# Reading a Nanobody Interface on a RelE/ParE Family Toxin

Target, a type II toxin-antitoxin system RelE/ParE family toxin from Gammaproteobacteria: MNIYKNKVFDKWATKEGIDNEILLKAIKEIESGLFDANLGGNIVKKRVAVGGRGKSGGVRTLLAYQFGNKAFFVYGFAKNVRANIKEDELKALKLYANTLLGYSDKELTKAVQAGVLFEIKNNG

Starting nanobody, numbered sequentially along the chain: QVQLVESGGSLVQPGGSLRLSCAASGRTSSIAIMGWFRQAPGKEREFVAAIDWVNGRTNYADSAKGRFTLSRDNTKNTVYLQMNSLKPDDTAVYYCAAIVLKDDDGAGGVYIYWGQGTQVTVSS

Predicted structure:
């Protein structure tokens, strides 16, 4: 499984104290079928615990996700900032997810080199 | 803040051709994708075509494949939709869309901007 986060998600995650180890744990849970919602268009919603706060006190992440292939973290928000994603934002995410999941290995390499995507290395 | 201006919508006969254009202005540096949606009376807005700003890859709805061609001019932040072999079912308001990556206090996300729409009418 190749795992990425986009530039905007990376900035937000850094501010929230969400490191790559936390995101890798979330991916392993999703691979086991433990995710919070399937929003259609290959968009998965996953709660992530932050700083010892349970999942109910953590943040929400949205991923472009294709089982056994690629995952892209593309959206994140805290529960107290936003109750739900807006309909137009979800339409945007579905189009963006379709584009990202269609990337070839060369296109992924180019996006990482350009700083548009950051790869999350799985060391284990 | 991204503004999108569409042009080129007109009345055409079945089998005819039409070229739509959309120019983006404002804070365009974070545009990831530009494309076209359409909305016929009494129907939901549906995807037509999009182009990825990173790699130039185009994506088409099944209804557009083989008849519509999307292209871009990166120097002007402009996309063009060449529509050939037009049918009465293609009658709709065509909306330009831009998918923009931006961070927002408390959320990291993806936003969609819409143009005003341009009417395409394919006479029976």
């Amino acid at each position: 499984m190749n795992i990425y986060k986009n530039k905007v998600f990376d900035k937000w995650a850094t501010k929230e104290g969400i490191d790559n180890e936390i995101l890798l744990k979330a991916i392993k849970e999703i691979e086991s079928g433990l995710f919070d919602a399937n929003l259609g268009g290959n968009i998965v919603k996953k709660r992530v615990a932050v700083g010892g706060r349970g999942k109910s006190g953590g943040v929400r992440t949205l991923l472009a996700y294709q089982f056994g292939n690629k995952a892209f973290f593309v959206y994140g928000f805290a529960k107290n900032v936003r109750a739900n994603i807006k309909e137009d934002e979800l339409k945007a995410l579905k189009l963006y997810a379709n584009t990202l999941l269609g990337y070839s290995d060369k296109e992924l390499t180019k996006a990482v080199q350009a700083g548009v995507l950051f790869e999350i290395k799985n060391n284990g | 803040q991204v503004q999108l201006v569409e042009s080129g919508g007109s009345l055409v006969q079945p089998g005819g051709s039409l070229r739509l254009s959309c120019a983006a202005s404002g804070r365009t540096s974070s545009i990831a994708i530009m494309g076209w949606f359409r909305q016929a009376p009494g129907k939901e807005r549906e995807f037509v075509a999009a182009i990825d700003w990173v790699n130039g890859r185009t994506n088409y709805a099944d209804s557009a494949k083989g008849r519509f061609t999307l292209s871009r001019d990166n120097t002007k932040n402009t996309v063009y939709l060449q529509m050939n072999s037009l049918k009465p079912d293609d009658t709709a308001v065509y909306y330009c869309a831009a998918i923009v990556l931006k961070d927002d206090d408390g959320a990291g996300g993806v936003y969609i901007y819409w143009g005003q729409g341009t009417q395409v009418t394919v006479s029976s």

The structures and the outcomes described here are all computed by models; none has been measured in a laboratory.

## The end of CDR3, near Asp88 and Glu89

What does a hydroxyl contribute at the end of CDR3? The first mutant makes one swap, tyrosine 111 to phenylalanine. In the starting design, our first parent, Tyr111 only grazes the target's Arg82, Glu89 and Ala92. Predicted binding is essentially unchanged, so the parent stays. Phe111 now rests against Glu89, and the binder's Asp103 adds a salt bridge with the target's Lys15. Since the hydroxyl made no hydrogen bond to the target, losing it probably costs little.

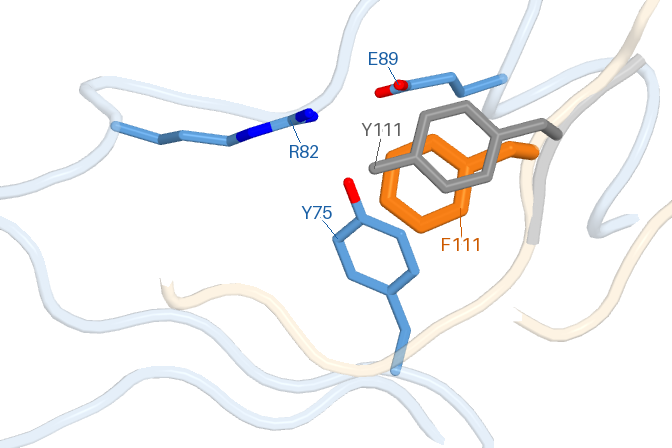
Tyrosine 111 to phenylalanine, with the old side chain in gray, the new one in orange and the target's Tyr75, Arg82 and Glu89 in blue. The close-ups each come from a single predicted structure, whose polar contacts are dashed; the description keeps to bonds found in a majority of the models.

Can larger side chains find more to hold? This mutant pairs alanine 50 to arginine, in CDR2, with isoleucine 112 to phenylalanine, in CDR3. Ala50 sits against the target's Leu95, and Ile112 against its Asp88. The pair is disfavored by the calculation, and the parent is kept. Arg50 keeps Leu95 and gains a hydrogen bond to Asn98, while Phe112 leaves Asp88 for Lys91 and Ala92. But the binder's Ile33 loses Leu95, and its Asp103 loses a salt bridge with Lys11. Perhaps the added bulk disturbs its neighbors; the pair can't say which swap matters more.

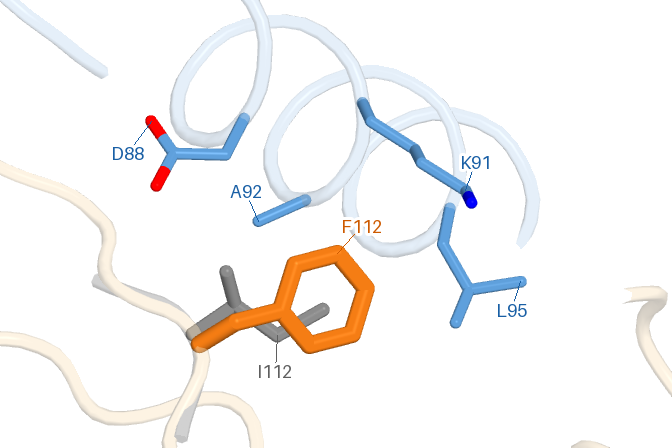
Isoleucine 112 to phenylalanine, shown with the target's Asp88, Lys91, Ala92 and Leu95.

What if the same stretch becomes more polar? Tyrosine 111 goes to serine and isoleucine 112 to glutamate. As before, Tyr111 merely grazes Arg82, Glu89 and Ala92 on the target, and Ile112 lies against Asp88. Computed binding drops sharply, and the parent stands. The model no longer places the binder with confidence, so there are no new contacts to read. One plausible cause is a negative Glu112 arriving beside the negative Asp88, though serine 111 may share the blame.

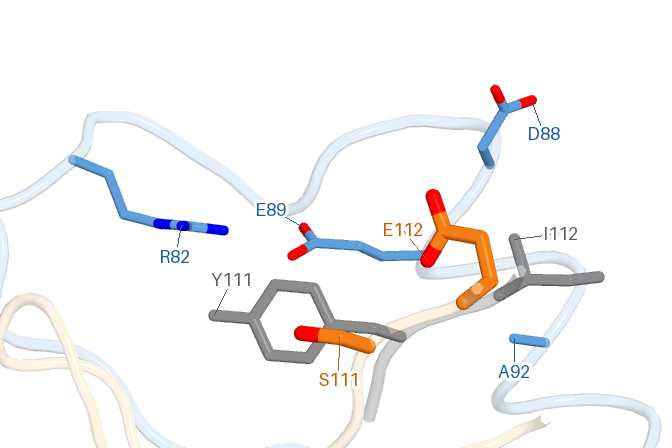
Tyrosine 111 to serine and isoleucine 112 to glutamate, shown with the target's Arg82, Asp88, Glu89 and Ala92.

## CDR2 and CDR1, from Asn98 to Glu107

How much does a residue at the rim matter? Take asparagine 59 to serine, in CDR2, where the asparagine just brushes the target's Asn98. Predicted affinity hardly moves, and the parent is retained. Ser59 keeps no lasting contact with the target. The likely lesson is modest: the parent had little here to lose.

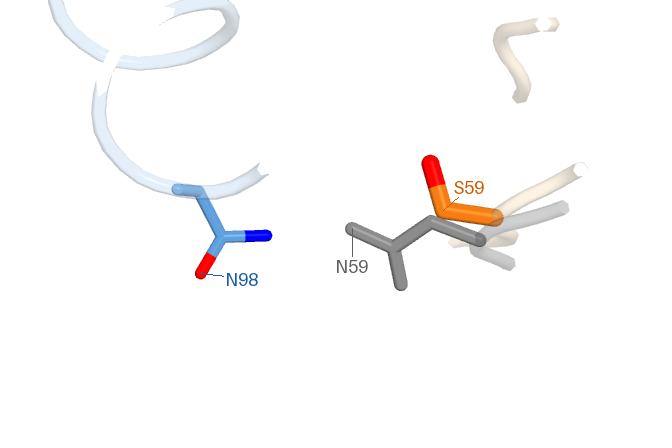
Asparagine 59 to serine, shown with the target's Asn98.

Now three swaps at once: isoleucine 33 to tryptophan in CDR1, asparagine 55 to phenylalanine in CDR2, and tyrosine 111 to aspartate in CDR3. Ile33 nestles against the target's Leu95, Tyr96 and Thr99; Asn55 touches Glu107 and hydrogen-bonds to it; Tyr111 has only its light contacts. Does the sum help? By the score it is level with the parent, which remains. Trp33 keeps only Leu95. Phe55 reaches Tyr103, Glu107, Lys110 and Ala111. Asp111 puts a negative charge near the negative Glu89. A gain at 55 may be offsetting losses elsewhere, but this mutant cannot show it.

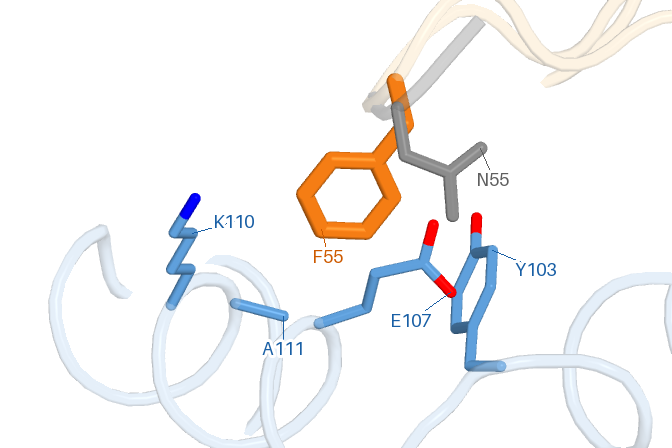
Asparagine 55 to phenylalanine, shown with the target's Tyr103, Glu107, Lys110 and Ala111.

## The glycines of CDR3, along Tyr75 and Gly76

Is there room for a side chain where CDR3 has a glycine? Here glycine 109 becomes leucine and isoleucine 112 becomes valine. Gly109 skims the target's Val8, Val74 and Tyr75, while Ile112 contacts Asp88. The mutant is far inferior by the score, and the parent carries on. Its binding pose is too uncertain to yield contacts. Leucine is much larger than glycine, so crowding is a fair suspicion, but valine 112 came along with it.

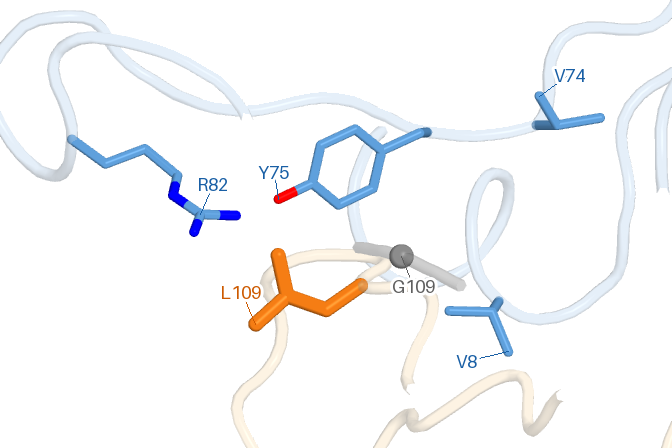
Glycine 109 to leucine, shown with the target's Val8, Val74, Tyr75 and Arg82.

What happens when two charges go and a glycine gains a polar side chain? The swaps are arginine 57 to serine, aspartate 103 to phenylalanine, and glycine 108 to asparagine. Arg57 forms a salt bridge with the target's Glu107, Asp103 forms one with Lys11, and Gly108 shares a backbone-to-backbone hydrogen bond with Gly76. Predicted binding is weaker, and the parent holds.

Ser57 still hydrogen-bonds to Glu107. Phe103 lies against Trp12 and Lys15, and Asn108 meets Val8, Trp12 and Tyr75 while its side chain hydrogen-bonds to the backbone of Gly76. Meanwhile the binder's Asn55 loses its hydrogen bond to Glu107, and Val110 loses Tyr96. Serine has no charge to offer Glu107, which may be part of the cost.

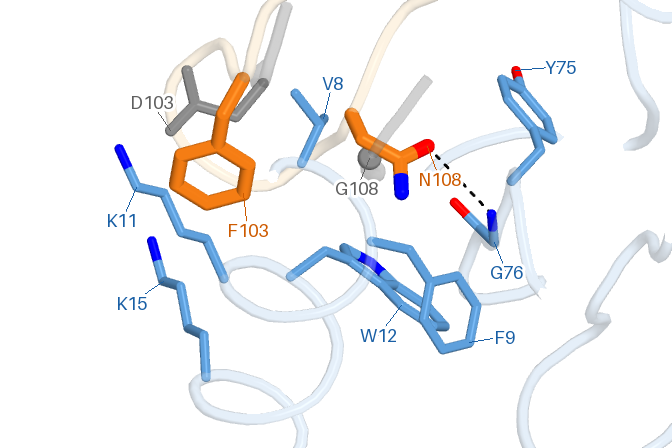
Aspartate 103 to phenylalanine and glycine 108 to asparagine, shown with target residues including Lys11, Trp12, Lys15, Tyr75 and Gly76.

## Position 55 and its surroundings

Would you trade a hydrogen bond for a greasy surface? Asparagine 55 to valine asks exactly that, on its own. The asparagine's contacts are all with the target's Glu107, including that hydrogen bond. The swap is favored by the calculation, and this mutant becomes the new parent. Val55 gives up the hydrogen bond but touches Tyr103, Glu107 and Lys110. Arg57 also comes to rest on Tyr103, though Val110 loses Tyr96. A nonpolar side chain probably suits this mixed surface better, using the ring of Tyr103 and the carbon chain of Lys110.

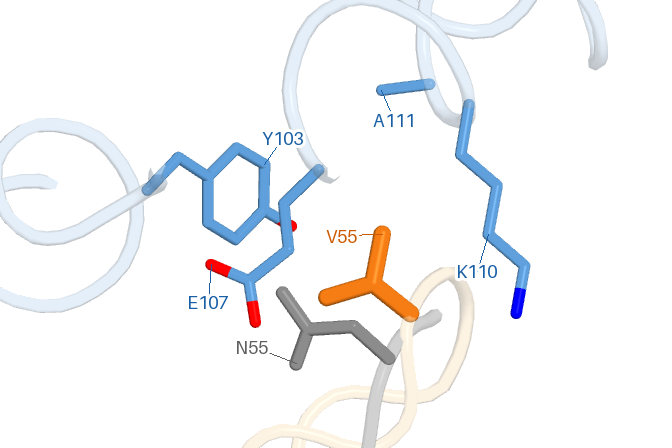
Asparagine 55 to valine, shown with the target's Tyr103, Glu107, Lys110 and Ala111.

Can several contacts be enlarged together? From the new parent, isoleucine 33 goes to tyrosine, glycine 108 to valine, and isoleucine 112 to tryptophan. Ile33 touches the target's Leu95, Tyr96 and Thr99; Gly108 has its backbone bond with Gly76; Ile112 touches Asp88 and Ala92. The result is inferior by the score, so the valine 55 parent stays.

Yet contacts do appear. Val108 keeps the backbone bond and meets Val8, Phe9, Trp12 and Tyr75, and the side chain of Trp112 hydrogen-bonds to the backbone of Asp88. On the other side, Tyr33 loses Tyr96, and the binder's Phe47 and Ala50 both lose Leu95. The polar hydroxyl of Tyr33 may fit poorly near Leu95, but three swaps moved together.

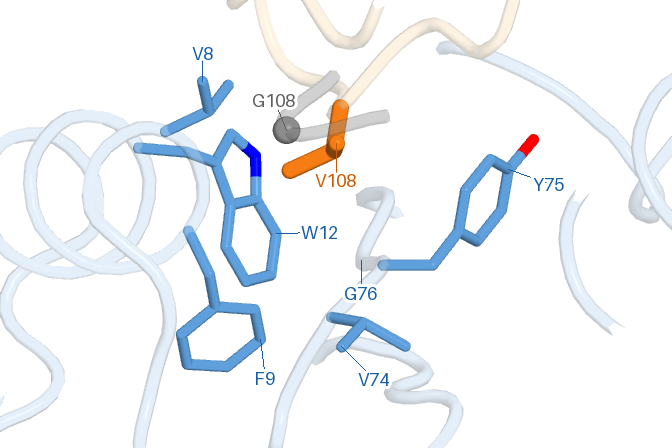
Glycine 108 to valine, shown with target residues including Val8, Phe9, Trp12, Tyr75 and Gly76.

If valine works at 55, does something larger? This mutant combines valine 55 to phenylalanine, arginine 57 to lysine, and alanine 107 to valine. Val55 has the contacts just described. Arg57 bridges to the target's Glu107, hydrogen-bonds to the backbone of Gly102 and leans on Gly102 and Tyr103. Ala107, in CDR3, lightly meets Trp12, Tyr75, Gly76 and Phe77.

Predicted affinity rises, and all three swaps enter the parent. Phe55 adds Ala111 to its contacts, Lys57 keeps both the salt bridge and the hydrogen bond, and Val107 settles on Tyr75 and Arg82. Val110 also regains Tyr96. More nonpolar surface with the positive charge preserved is a reasonable explanation, but the credit belongs to the trio.

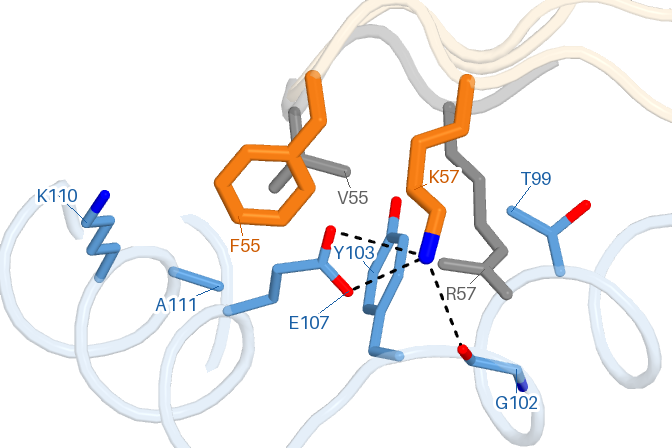
Valine 55 to phenylalanine and arginine 57 to lysine, shown with target residues including Gly102, Tyr103, Glu107, Lys110 and Ala111.

## Ile33 and Ile99, against Leu95

What does tyrosine do at position 33 when nothing else changes? Isoleucine 33 to tyrosine is now tested alone, replacing a side chain that touches the target's Leu95, Tyr96 and Thr99. It is strongly disfavored by the calculation, and the parent is untouched. Tyr33 gains a hydrogen bond to Thr99 but loses Tyr96, and Lys57 loses its hydrogen bond to the backbone of Gly102. Putting a polar group into a largely nonpolar contact is probably a poor exchange.

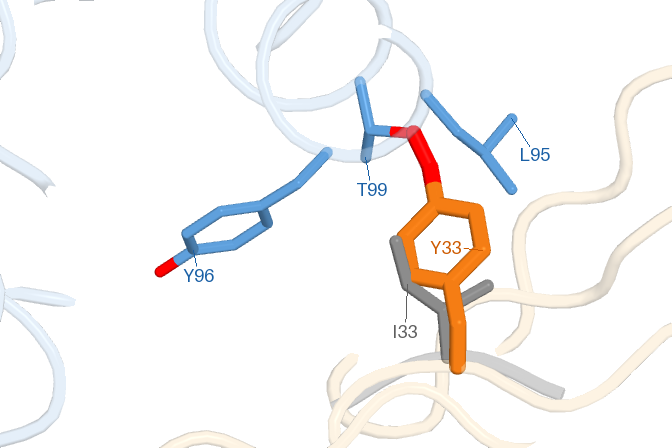
Isoleucine 33 to tyrosine, shown with the target's Leu95, Tyr96 and Thr99.

How tolerant are small changes of shape and charge? Aspartate 52 becomes asparagine in CDR2, while isoleucine 99 becomes leucine and glycine 109 becomes serine in CDR3. Asp52 touches the target's Thr99 and Tyr103 and hydrogen-bonds to Tyr103; Ile99 sits on Ala92 and Leu95; Gly109 only skims Val8 and Tyr75. Computed binding falls steeply, and the parent survives. Again the model settles on no reliable pose, so the contacts cannot explain the drop or divide it among the swaps.

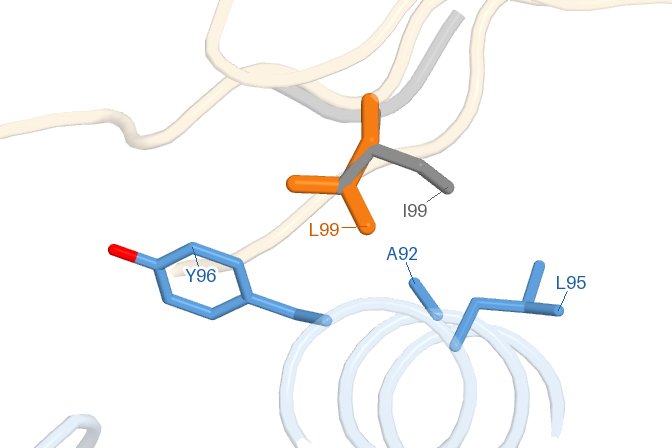
Isoleucine 99 to leucine, shown with the target's Ala92, Leu95 and Tyr96.

## The tip of CDR3, around Trp12 and Tyr75

Does the charge on aspartate 105 matter? The swap is aspartate 105 to asparagine. This residue bridged to the target's Lys15 in the starting design, but in the current parent it only grazes Val81. Predicted binding comes out about equal, and the parent is kept. Asn105 grazes Val81 too. With no charged partner left to lose, that flat result makes sense.

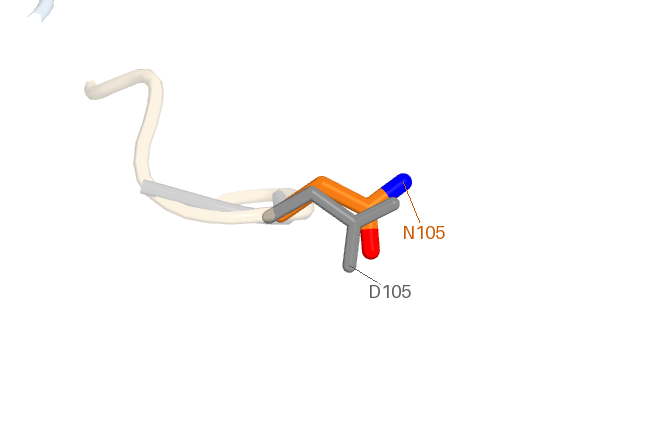
Aspartate 105 to asparagine, where no target residue is close enough to be drawn.

And the charge on aspartate 103? Here aspartate 103 goes to isoleucine and glycine 108 to alanine. Asp103 has a salt bridge with the target's Lys15, and Gly108 its backbone bond with Gly76. The double mutant is superior by the score and becomes the parent. Ile103 covers Lys11 and Trp12; Ala108 touches Val8 and Trp12 without giving up the backbone bond. The binder's Leu101 does lose Val8. Nonpolar contact with Trp12 may outweigh the lost charge pair, though the two swaps cannot be separated.

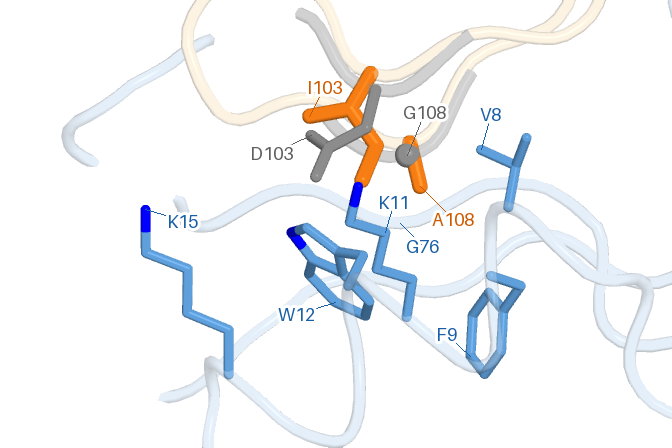
Aspartate 103 to isoleucine and glycine 108 to alanine, shown with target residues including Val8, Lys11, Trp12, Lys15 and Gly76.

If alanine is accepted at 108, will valine be accepted next door? Glycine 109 to valine is a single swap at a residue that merely skims the target's Val8 and Tyr75. Predicted binding is far weaker, and the parent remains. Val109 does gain contact with Tyr75, and Leu101 recovers Val8. But Ala108 loses Val8, and Val110 loses both Tyr75 and Tyr96. The extra bulk probably pushes its neighbors off their contacts.

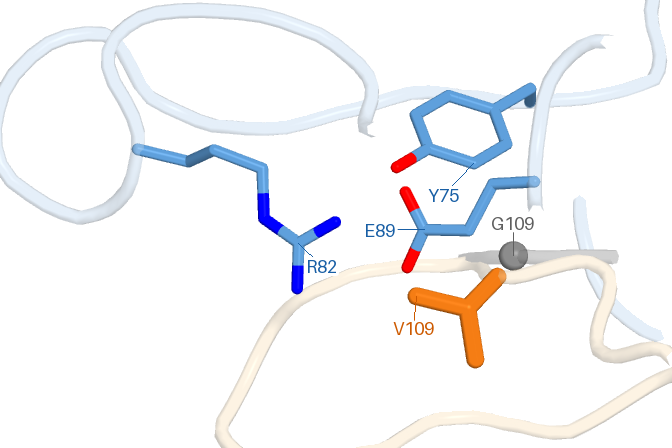
Glycine 109 to valine, shown with the target's Tyr75, Arg82 and Glu89.

The best design is therefore the parent with isoleucine 103 and alanine 108, which the calculation favors by a wide margin over the starting nanobody: QVQLVESGGSLVQPGGSLRLSCAASGRTSSIAIMGWFRQAPGKEREFVAAIDWVFGKTNYADSAKGRFTLSRDNTKNTVYLQMNSLKPDDTAVYYCAAIVLKIDDGVAGVYIYWGQGTQVTVSS

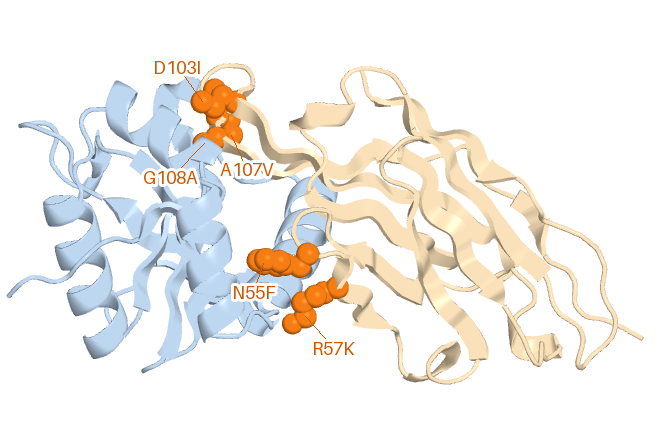
The whole final complex, with the target in pale blue, the binder in pale orange and the side chains that differ from the start as orange spheres.

## What this target wants from a binder

The predictions favor a nonpolar core around the target's Leu95 and Tyr96. Binder Ile33 and Ile99 sit there with Val110. Keep isoleucine at 33: tyrosine alone is strongly disfavored, and tryptophan brings no net gain in a mixed mutant. Ile99 is best left alone too, though its only swap came in company.

At 55, favor a nonpolar side chain over asparagine. Valine earns that advice by itself; phenylalanine reaches further, but its support comes from combinations. At 57, keep a positive charge facing Glu107. Lysine belongs to a favored trio, while serine appears in a weaker one.

Around Trp12 and Tyr75, the favored designs carry isoleucine at 103, valine at 107 and alanine at 108, each backed only as part of a group. Leave glycine at 109: valine alone is heavily penalized, and both mutants with leucine or serine there also fare badly. At 112, keep isoleucine beside Asp88 and Ala92; every mutant that changes it does worse, always with other swaps present. Avoid adding negative charge near Asp88 and Glu89. Positions 59, 105 and 111 offer little leverage in the single swaps tried.